Scientist: The target is the DUF1508 domain-containing protein from Bacteroidota, possibly one domain of it: MILEFTDDEITPIHTKNMKREPTFEIARSRDKKYYWNLKASFGQVLLTSGIYSSKDNCIEGIVLSKESIKNSNFLPQQTTNGEYYIVQISIDCQFLSRSEFYSTKESMEIGLIAIKKCIPIADIFEIL
The starting binder, a minibinder of 87 residues, is: QASLTREERREAVALMKELIRENANDPRVARLNIDDFEDVDIDDDDELLALFEYFFIYLPGPDEANAPRYRVLKSLFRRNLRAYLAQ

A model of the two together, with the target as the first chain:
């Protein structure tokens, strides 16, 4: 039985802290598998996970992401086109998530500040 | 590591909005919603820092020395971040 949630509402900003809290959002892939996004206060996607076969595994991935917040867990990367991004790994060096692509190194560094700030406080929500 | 004054916070938000409007043709600006900058609670330290991060992720400004408003904003951001982290 697939659980549905309807309380993850995106509305115009009128209530100060409810609409500006960071979240881990669980979504469905095209193949009916699961992944999560870490969204910052203004809805920007900071991190996207790999694909999980079950919601329980996806939730465990979020818990592991919350445990993997030291500087050594974040690997700065660059594409062949010169874009910047961050890979998050566990202490066992398992891939957890990838950031969005940044146009400058400075934007990537600011993105990392946001990522490390948001992970500890972000609650889990499921998009259906 | 003194917190930004309320007037400095208003100045920072005003500069961010000004730059967003002036760069409306930049594809990266499509990621920024001007209403978030109009509705921000500048007295909320968490919200203000998140707004600075949101702005600079998508509109980091030129590398050129001829960007005085970006230099002012970056100075305000760095002071704000230092004050935030010192709490």
């Amino acid at each position: 039985m697939i659980l549905e949630f309807t309380d993850d509402e995106i509305t115009p900003i009128h209530t100060k802290n409810m609409k500006r809290e960071p979240t881990f959002e669980i979504a469905r892939s095209r193949d009916k598998k699961y992944y999560w996004n870490l969204k910052a206060s203004f809805g920007q996607v900071l991190l996207t996970s790999g694909i999980y076969s079950s919601k329980d595994n996806c939730i465990e991935g979020i818990v592991l992401s919350k445990e993997s917040i030291k500087n050594s867990n974040f690997l700065p990367q660059q594409t062949t086109n010169g874009e910047y991004y961050i890979v998050q790994i566990s202490i066992d060096c398992q891939f957890l998530s990838r950031s969005e692509f940044y146009s400058t190194k400075e934007s990537m560094e600011i993105g990392l500040i946001a990522i490390k700030k948001c992970i500890p406080i972000a609650d889990i929500f499921e998009i259906l | 590591q003194a917190s930004l004054t309320r007037e400095e916070r208003r100045e920072a938000v005003a500069l961010m909005k000004e730059l967003i409007r002036e760069n409306a043709n930049d594809p990266r600006v499509a990621r920024l919603n001007i209403d978030d900058f109009e509705d921000v609670d500048i007295d909320d330290d968490d919200e203000l820092l998140a707004l600075f991060e949101y702005f600079f992720i998508y509109l980091p400004g030129p590398d050129e020395a001829n960007a005085p408003r970006y230099r002012v904003l970056k100075s305000l951001f760095r002071r704000n971040l230092r004050a935030y982290l010192a709490q």
Every structure here, and every verdict on whether a mutation helps or hurts binding, comes from computation and not from measurement.

Scientist: Trial 1 puts two mutations into the starting design: Asp41 to Gln, in a loop, and Tyr84 to Glu, on helix 4. I need a binder at least as good as the running best. Does this variant clear that bar?

Colleague: No, it is predicted to fall short, so the starting design remains the running best. Tyr84 lies against the target's Lys117, and Glu84 makes no steady contact. The binder's Leu49 lets go of Lys117 too. Asp41 touches nothing steadily, and Gln41 only grazes the target's Asn17. My inference is that the loss of Tyr84's broad aromatic ring matters, though the two mutations came together.

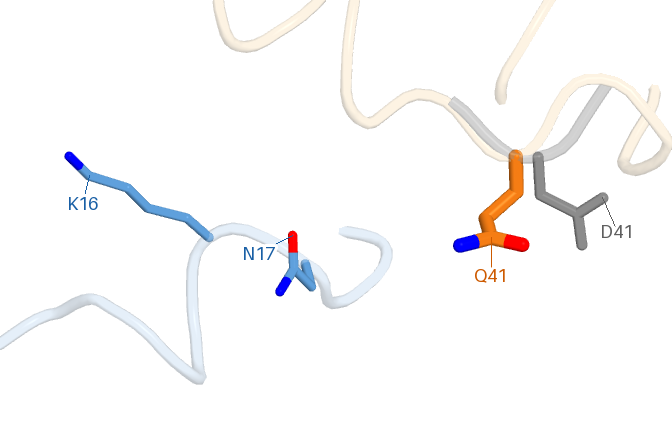
Close-up of Asp41 to Gln, with the old side chain in gray, the new one in orange and the target's Lys16 and Asn17 in blue. Each close-up shows one of several predicted models, with close polar atoms joined by dashes; the text goes by what most predictions agree on, which may be fewer bonds.

Scientist: Trial 2 changes Arg31 to His, in a loop, and Asp36 to Gln, on helix 2. Does the pair raise, lower, or preserve binding to the target?

Colleague: It lowers it, by a large margin in the predictions, and the running best stands. Arg31 forms a salt bridge with the target's Glu100, and His31 has no steady contact. Gln36 looks good on paper: it stays against the target's Phe42, as Asp36 did, and adds hydrogen bonds to Phe42's backbone and, from its own backbone, to Arg20. Elsewhere, Arg28 and Phe56 lose their hydrogen bonds to the target's Ser103 and Ser107. A likely reason is that His, shorter than Arg and often uncharged, cannot replace the link to Glu100, but no variant tests it alone.

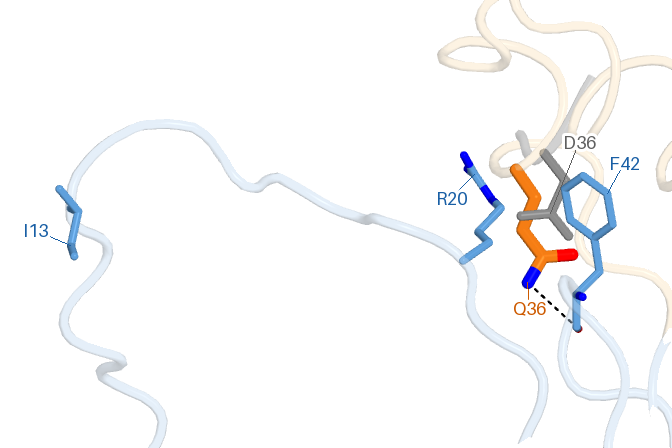
Close-up of Asp36 to Gln, with the target's Ile13, Arg20 and Phe42.

Scientist: Trial 3 has three mutations: Pro60 to Gly, in a loop, and Phe77 to Tyr and Arg78 to His, both on helix 4. How does the variant stack up against the running best on binding?

Colleague: Roughly level, by prediction, so it doesn't replace the running best. Tyr77 rests against the target's Ile110 just as Phe77 did, presumably because it keeps the aromatic ring. Gly60 grazes the same residues as Pro60: Ser103, Thr104 and Ser107. The visible costs are Arg78's salt bridge with the target's Glu106, which His78 merely brushes, and the binder's Tyr58 losing its contact with Glu100.

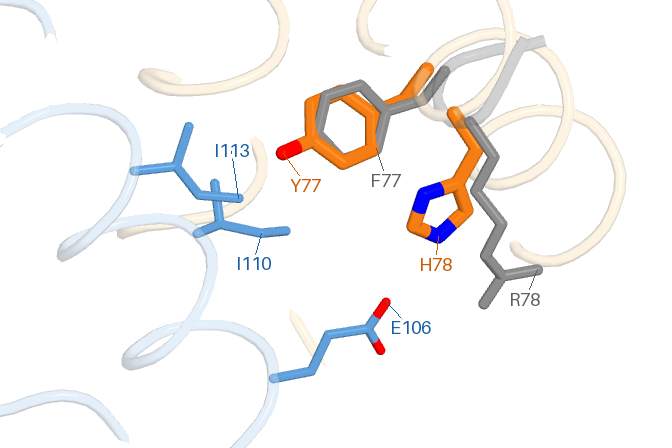
Close-up of Phe77 to Tyr and Arg78 to His, with the target's Glu106, Ile110 and Ile113.

Scientist: Trial 4 combines Glu47 to Gln, on helix 3, with Phe77 to Trp, on helix 4. Does that variant at least equal the running best?

Colleague: No, it is predicted to fall far short, and the running best is unchanged. Trp77 actually touches more than Phe77 did, reaching the target's Ile113 as well as Ile110. Gln47 settles against Arg20, where Glu47 had only grazed Phe42. But the whole binder shifts on the target. Trp is bulkier than Phe or Tyr, so it may push the helix out of place, though Gln47 could share the blame.

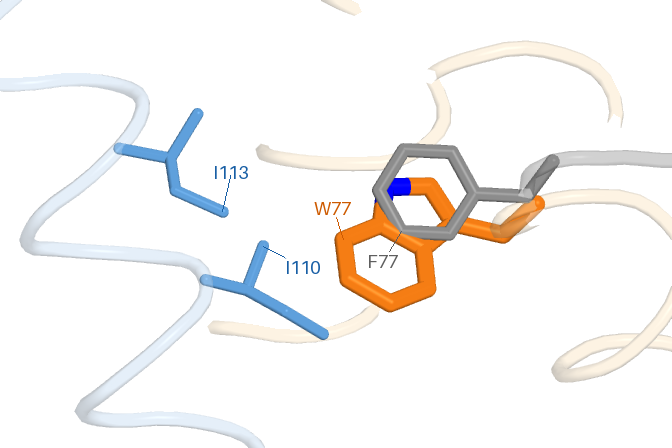
Close-up of Phe77 to Trp, with the target's Ile110 and Ile113.

Scientist: Trial 5 brings three mutations: Arg31 to His and Asp44 to Tyr, both in loops, and Arg78 to His, on helix 4. Raise, lower, or preserve?

Colleague: It lowers predicted binding, again by a lot, and the running best is kept. Both Arg side chains give up salt bridges, Arg31's with the target's Glu100 and Arg78's with Glu106, and neither His makes a steady contact in exchange. Position 44 has no steady contact before or after. Since His78 was also present in trial 3, which came out level, I'd infer that losing the positive charge at 31 costs more. That remains a comparison between mixed sets of mutations.

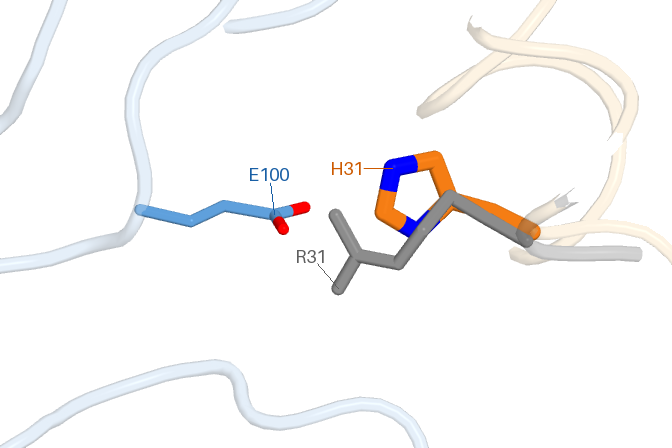
Close-up of Arg31 to His, with the target's Glu100.

Scientist: Trial 6 has Asp36 to Thr, on helix 2, Glu53 to Val, on helix 3, and Leu81 to Ile, on helix 4. Where does it land relative to the running best?

Colleague: Behind it, according to the predictions, so nothing is carried forward. Glu53 bridges to the target's Lys117 and lies against Ile110 and Ala114. In the variant the binder sits somewhere else altogether: Val53 touches Val87, Phe95 and Arg98, Ile81 touches Cys93, and Thr36 has lost Phe42. One plausible reason is that Val has no charge to offer Lys117, but three mutations moved together.

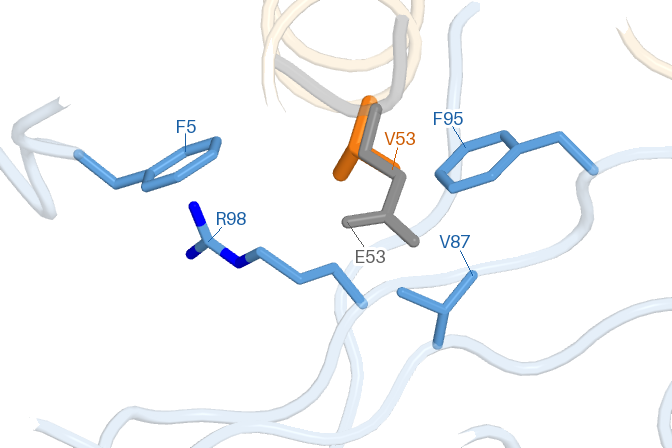
Close-up of Glu53 to Val, the old binder laid onto the new pose, with the target's Phe5, Val87, Phe95 and Arg98.

Scientist: Trial 7 pairs Pro60 to Leu, in the loop after helix 3, with Tyr84 to Arg, on helix 4. Is this one as good as the running best?

Colleague: No, it falls far short in the predictions, and the running best holds. The model doesn't settle on a placement for this variant, so there are no new contacts to read. What is at stake is Tyr84's contact with the target's Lys117 and Pro60's light touch on Ser103, Thr104 and Ser107. Glu at 84 also did badly, in trial 1. With opposite charges both failing, the missing aromatic ring is the simpler inference, although Leu60 may contribute.

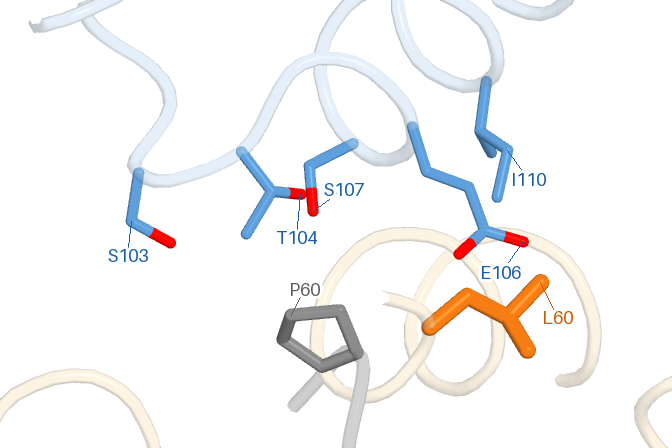
Close-up of Pro60 to Leu, the variant laid onto the earlier design's pose, with the target's Ser103, Thr104, Glu106, Ser107 and Ile110.

Scientist: Trial 8 makes Gly61 to Arg, in the same loop, together with Phe77 to Tyr, on helix 4. What does that do to binding?

Colleague: It raises it, by prediction, and this variant becomes the running best. Gly61 had no steady contact. Arg61's side chain hydrogen-bonds to the backbone of the target's Gly82 and Ser103. Nearby, Arg28 gains a salt bridge with Glu83 and a hydrogen bond to Phe101's backbone, while Leu59's backbone bonds to Ser103. There are losses too, including Arg28's earlier bond to Ser103 and Tyr58's to Glu100. I'd infer that a long, polar side chain suits this spot, where Gly offers none. Tyr77 still rests on Ile110, and its share isn't isolated.

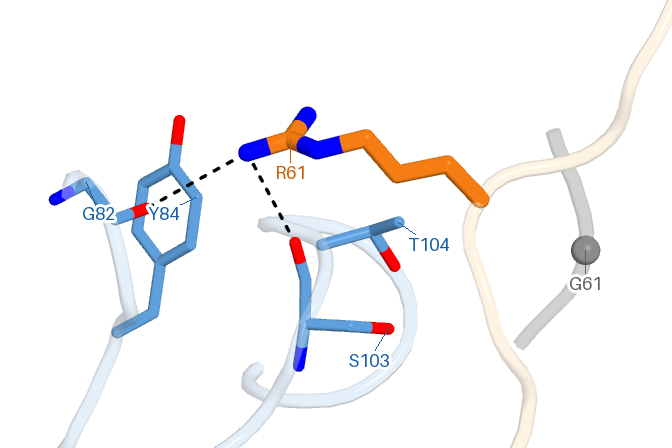
Close-up of Gly61 to Arg, the old binder laid onto the new pose, with the target's Gly82, Tyr84, Ser103 and Thr104.

Scientist: Trial 9 builds on that design with Asp39 to Gln, at helix 2, and Val40 to Tyr, in the loop beside it. How does it compare with the running best?

Colleague: Far behind it, in the predictions, so the trial 8 design stays in front. Asp39 lies against the target's Asn17, and Val40 just grazes that residue. With both changed, the model can't place the binder with any confidence. The contacts don't explain so large a drop, and the two mutations can't be separated.

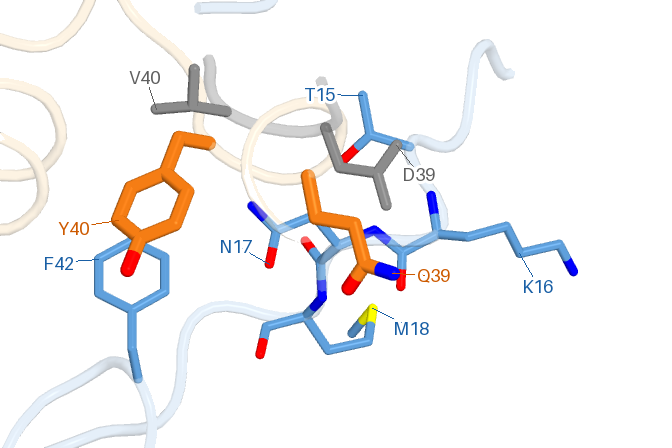
Close-up of Asp39 to Gln and Val40 to Tyr, the variant laid onto the earlier design's pose, with the target's Thr15, Lys16, Asn17, Met18 and Phe42.

Scientist: Trial 10 takes Asp39 to Ser and adds Ala50 to Gly, on helix 3. Does that keep up with the running best?

Colleague: No, it is predicted to be worse, and the running best doesn't change. Ser39 trades Asn17 for a hydrogen bond to the target's Arg20, and the binder's Asp36 gains a salt bridge with that same Arg20. Ala50 only skimmed Ser41, Phe42 and Lys117, and Gly50 skims Phe42 and Gln44. On contacts alone this might look like a gain, so they don't account for the result.

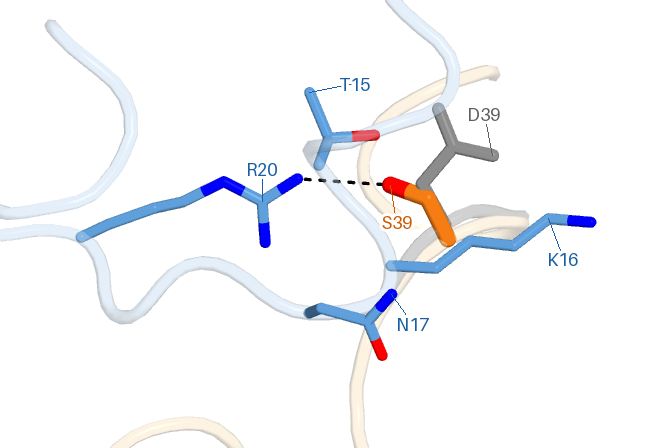
Close-up of Asp39 to Ser, with the target's Thr15, Lys16, Asn17 and Arg20.

Scientist: Trial 11 carries Ile57 to Tyr, on helix 3, Arg61 to Gln, in the loop, and Arg78 to Trp, on helix 4. Higher, lower, or the same?

Colleague: Much lower, as predicted, and the running best survives. Ile57 rests against the target's Tyr102 and Gly111, Arg61 holds the backbone of Gly82 and Ser103, and Arg78 brushes Glu106. The model finds no reliable placement for the variant, so the fate of each contact is unknown. Tyr is bulkier than Ile and may not fit at 57, but any of the three could be responsible.

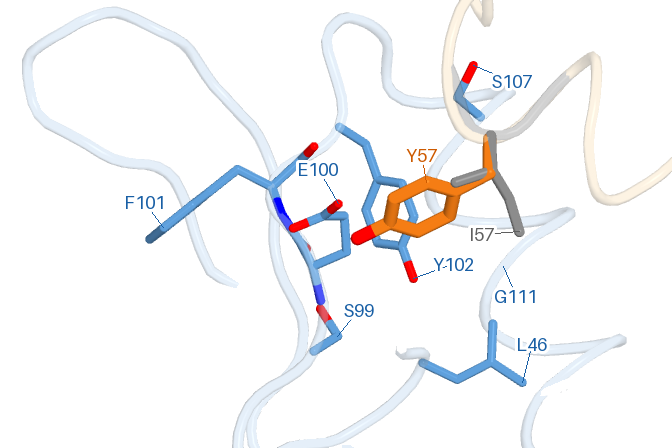
Close-up of Ile57 to Tyr, the variant laid onto the earlier design's pose, with the target's Leu46, Ser99, Glu100, Phe101, Tyr102, Ser107 and Gly111.

Scientist: Trial 12 tries Asp36 to Glu, on helix 2, and Arg61 to Leu, in the loop. How does the pair measure up to the running best?

Colleague: Far behind it, by prediction, so neither mutation is kept. Glu36 still touches the target's Phe42 and even gains a salt bridge with Arg20. Leu61, though, only grazes Thr104, and the hydrogen bonds to Gly82 and Ser103 are gone. The binder shifts, and Arg28's bridge to Glu83 and Leu59's backbone bond to Ser103 go as well. The likely reason is that Leu's nonpolar side chain can't hydrogen-bond as Arg's does.

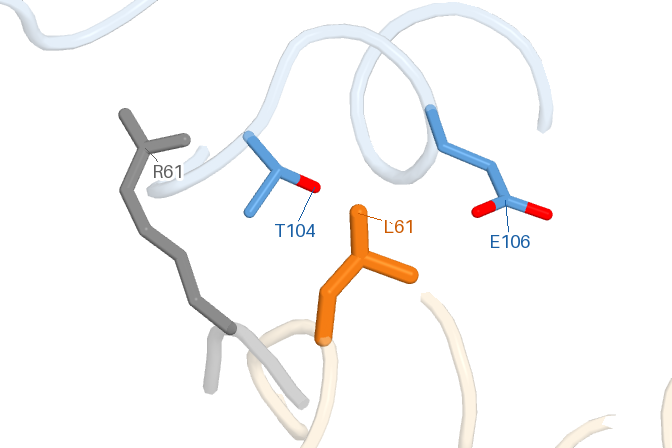
Close-up of Arg61 to Leu, the old binder laid onto the new pose, with the target's Thr104 and Glu106.

Scientist: Trial 13 has Asp43 to Asn, in a loop, and Ile57 to Leu, on helix 3. Is it at least the running best's equal?

Colleague: Yes, about equal in the predictions, but with no gain it isn't carried forward. Leu57 keeps the target's Tyr102, gives up Gly111, and picks up Gln44 and Glu100. Glu53 loses its contact with Ile110. Position 43 has no steady contact either way. Leu and Ile are both nonpolar and the same size, which probably explains why the swap is tolerated.

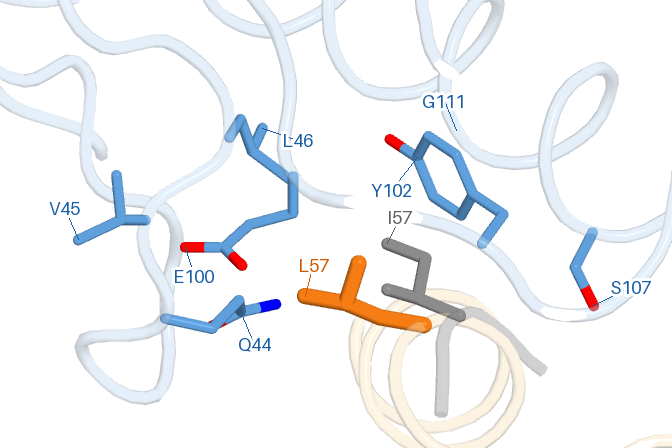
Close-up of Ile57 to Leu, with the target's Gln44, Val45, Leu46, Glu100, Tyr102, Ser107 and Gly111.

Scientist: Trial 14 joins Glu53 to Val, on helix 3, with Leu81 to Asp, on helix 4. What happens to binding?

Colleague: It drops sharply in the predictions, and the running best remains. Glu53 has its salt bridge with the target's Lys117, and Leu81 rests against Ile113. The variant gets no dependable placement. Asp would put a charge beside nonpolar Ile113, a reasonable suspect, but Val53 also featured in trial 6's poor result, so the blame can't be divided.

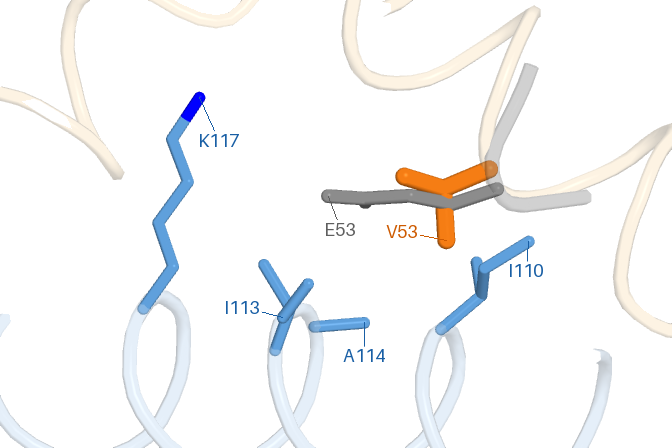
Close-up of Glu53 to Val, with the target's Ile110, Ile113, Ala114 and Lys117.

Scientist: Trial 15 sets Ala50 to Gly, on helix 3, alongside Pro60 to Gly and Arg61 to Asn, both in the loop. Ahead, behind, or level?

Colleague: Behind, by prediction, and the running best is untouched. Asn61 rests against the target's Thr104 but loses the hydrogen bonds to Gly82 and Ser103. Arg28 loses both Glu83 and Phe101's backbone, and Leu59's backbone bond to Ser103 disappears. Asp36 does gain a salt bridge with Arg20. I'd infer that Asn is too short to do Arg's job, with the two Gly mutations as possible accomplices.

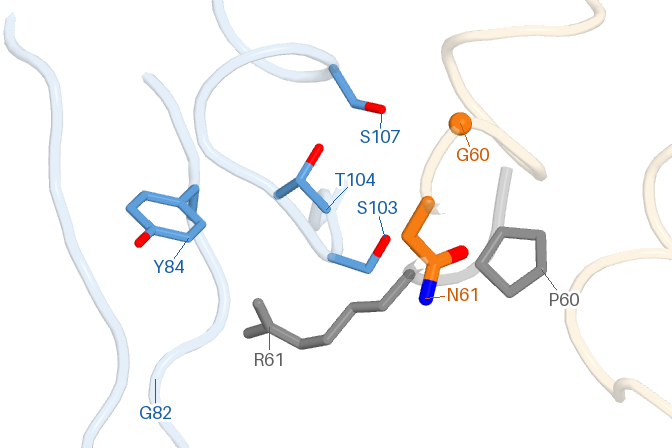
Close-up of Arg61 to Asn and Pro60 to Gly, with the target's Gly82, Tyr84, Ser103, Thr104 and Ser107.

Scientist: Trial 16 returns to Asp39 to Ser and Ala50 to Gly, and adds Lys74 to Leu, on helix 4. Does this set reach the running best?

Colleague: Yes, and it is predicted to surpass it, so it becomes the new running best. Lys74 both touches the target's Glu106 and forms a salt bridge with it. Leu74 keeps the touch and drops the bridge. Ser39 has no steady contact, Gly50 grazes Phe42 and Gln44, and Arg61's backbone gains a hydrogen bond to Ser103. Trial 10 had the same two other mutations and came out worse, so Leu74 makes the difference in that setting. Perhaps a nonpolar side chain is simply easier to bury than a charged one, but the contacts don't prove it.

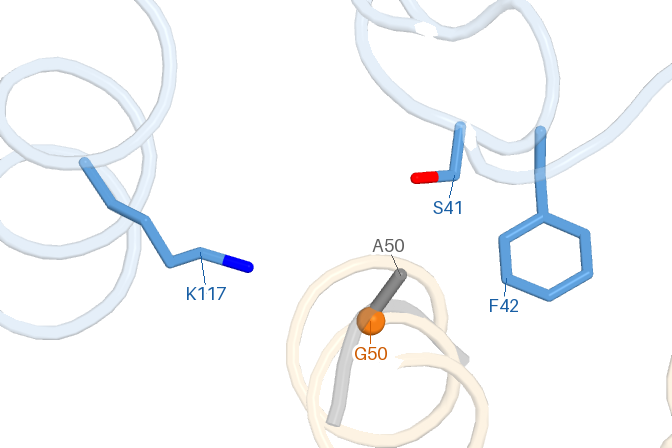
Close-up of Ala50 to Gly, with the target's Ser41, Phe42 and Lys117.

Scientist: Trial 17 starts from there, with Thr5 to Ser and Ala65 to Glu, both in loops. Does it raise, lower, or preserve binding?

Colleague: It preserves it, as far as the predictions can tell, and the trial 16 design stays the running best. None of these residues, old or new, has a steady contact with the target, which fits the lack of effect.

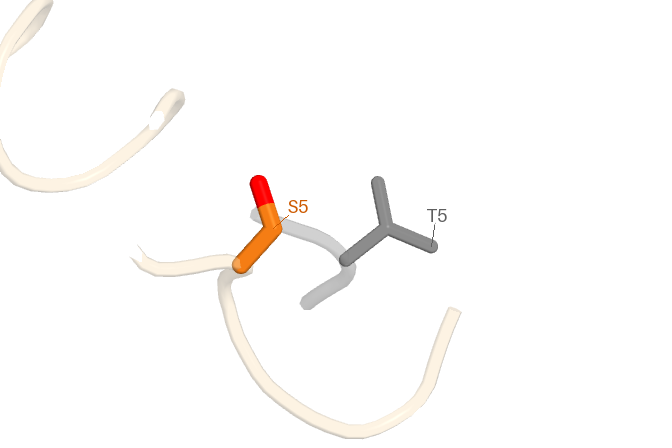
Close-up of Thr5 to Ser, with no target residue close enough to be drawn.

Scientist: So which design is best overall, and how far has it come?

Colleague: The trial 16 design, predicted to be far better than the start. It carries Asp39 to Ser, Ala50 to Gly, Gly61 to Arg, Lys74 to Leu and Phe77 to Tyr: QASLTREERREAVALMKELIRENANDPRVARLNIDDFESVDIDDDDELLGLFEYFFIYLPRPDEANAPRYRVLLSLYRRNLRAYLAQ

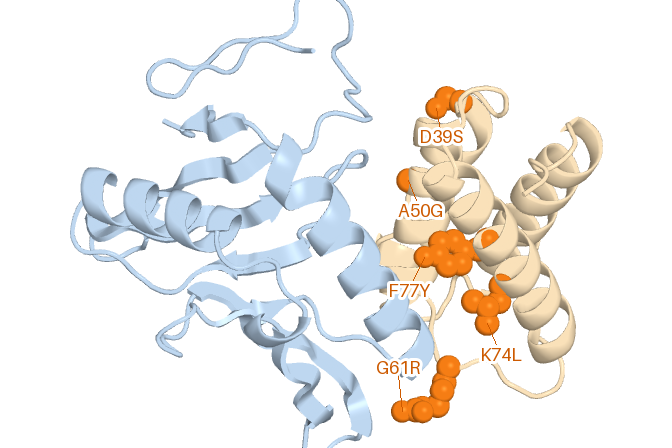
The whole final complex, target in pale blue and binder in pale orange, with the side chains that differ from the start as orange spheres.

Scientist: What does this target want from a binder?

Colleague: The predictions favor a polar, mostly positive loop region facing the target's 82 to 104 stretch. Arg61 is the centerpiece: Gln, Leu and Asn there all sat in losing variants. Arg28 pairs with Glu83, and Arg31 with Glu100. His at 31 lost heavily twice, always in company.

On helix 3, keep Glu53 for Lys117, since Val failed in both its combinations. Keep a medium nonpolar residue at 57, where Leu held level and a variant with Tyr did not. Leu51 and Tyr54 lie against Phe42 and were never varied.

Helix 4 wants nonpolar and aromatic side chains against the target's helices: Leu74 by Glu106, Tyr or Phe at 77 by Ile110, Leu81 by Ile113 and Tyr84 by Lys117. Avoid Trp at 77 and a charge at 81 or 84, with the caution that each was tested alongside another mutation. Asp36 is also best left alone, as Gln, Thr and Glu all appeared in losing sets.

Finally, don't just count contacts. Several variants gained some and were still predicted to bind worse, while Leu74 gave up a salt bridge in a set that came out ahead.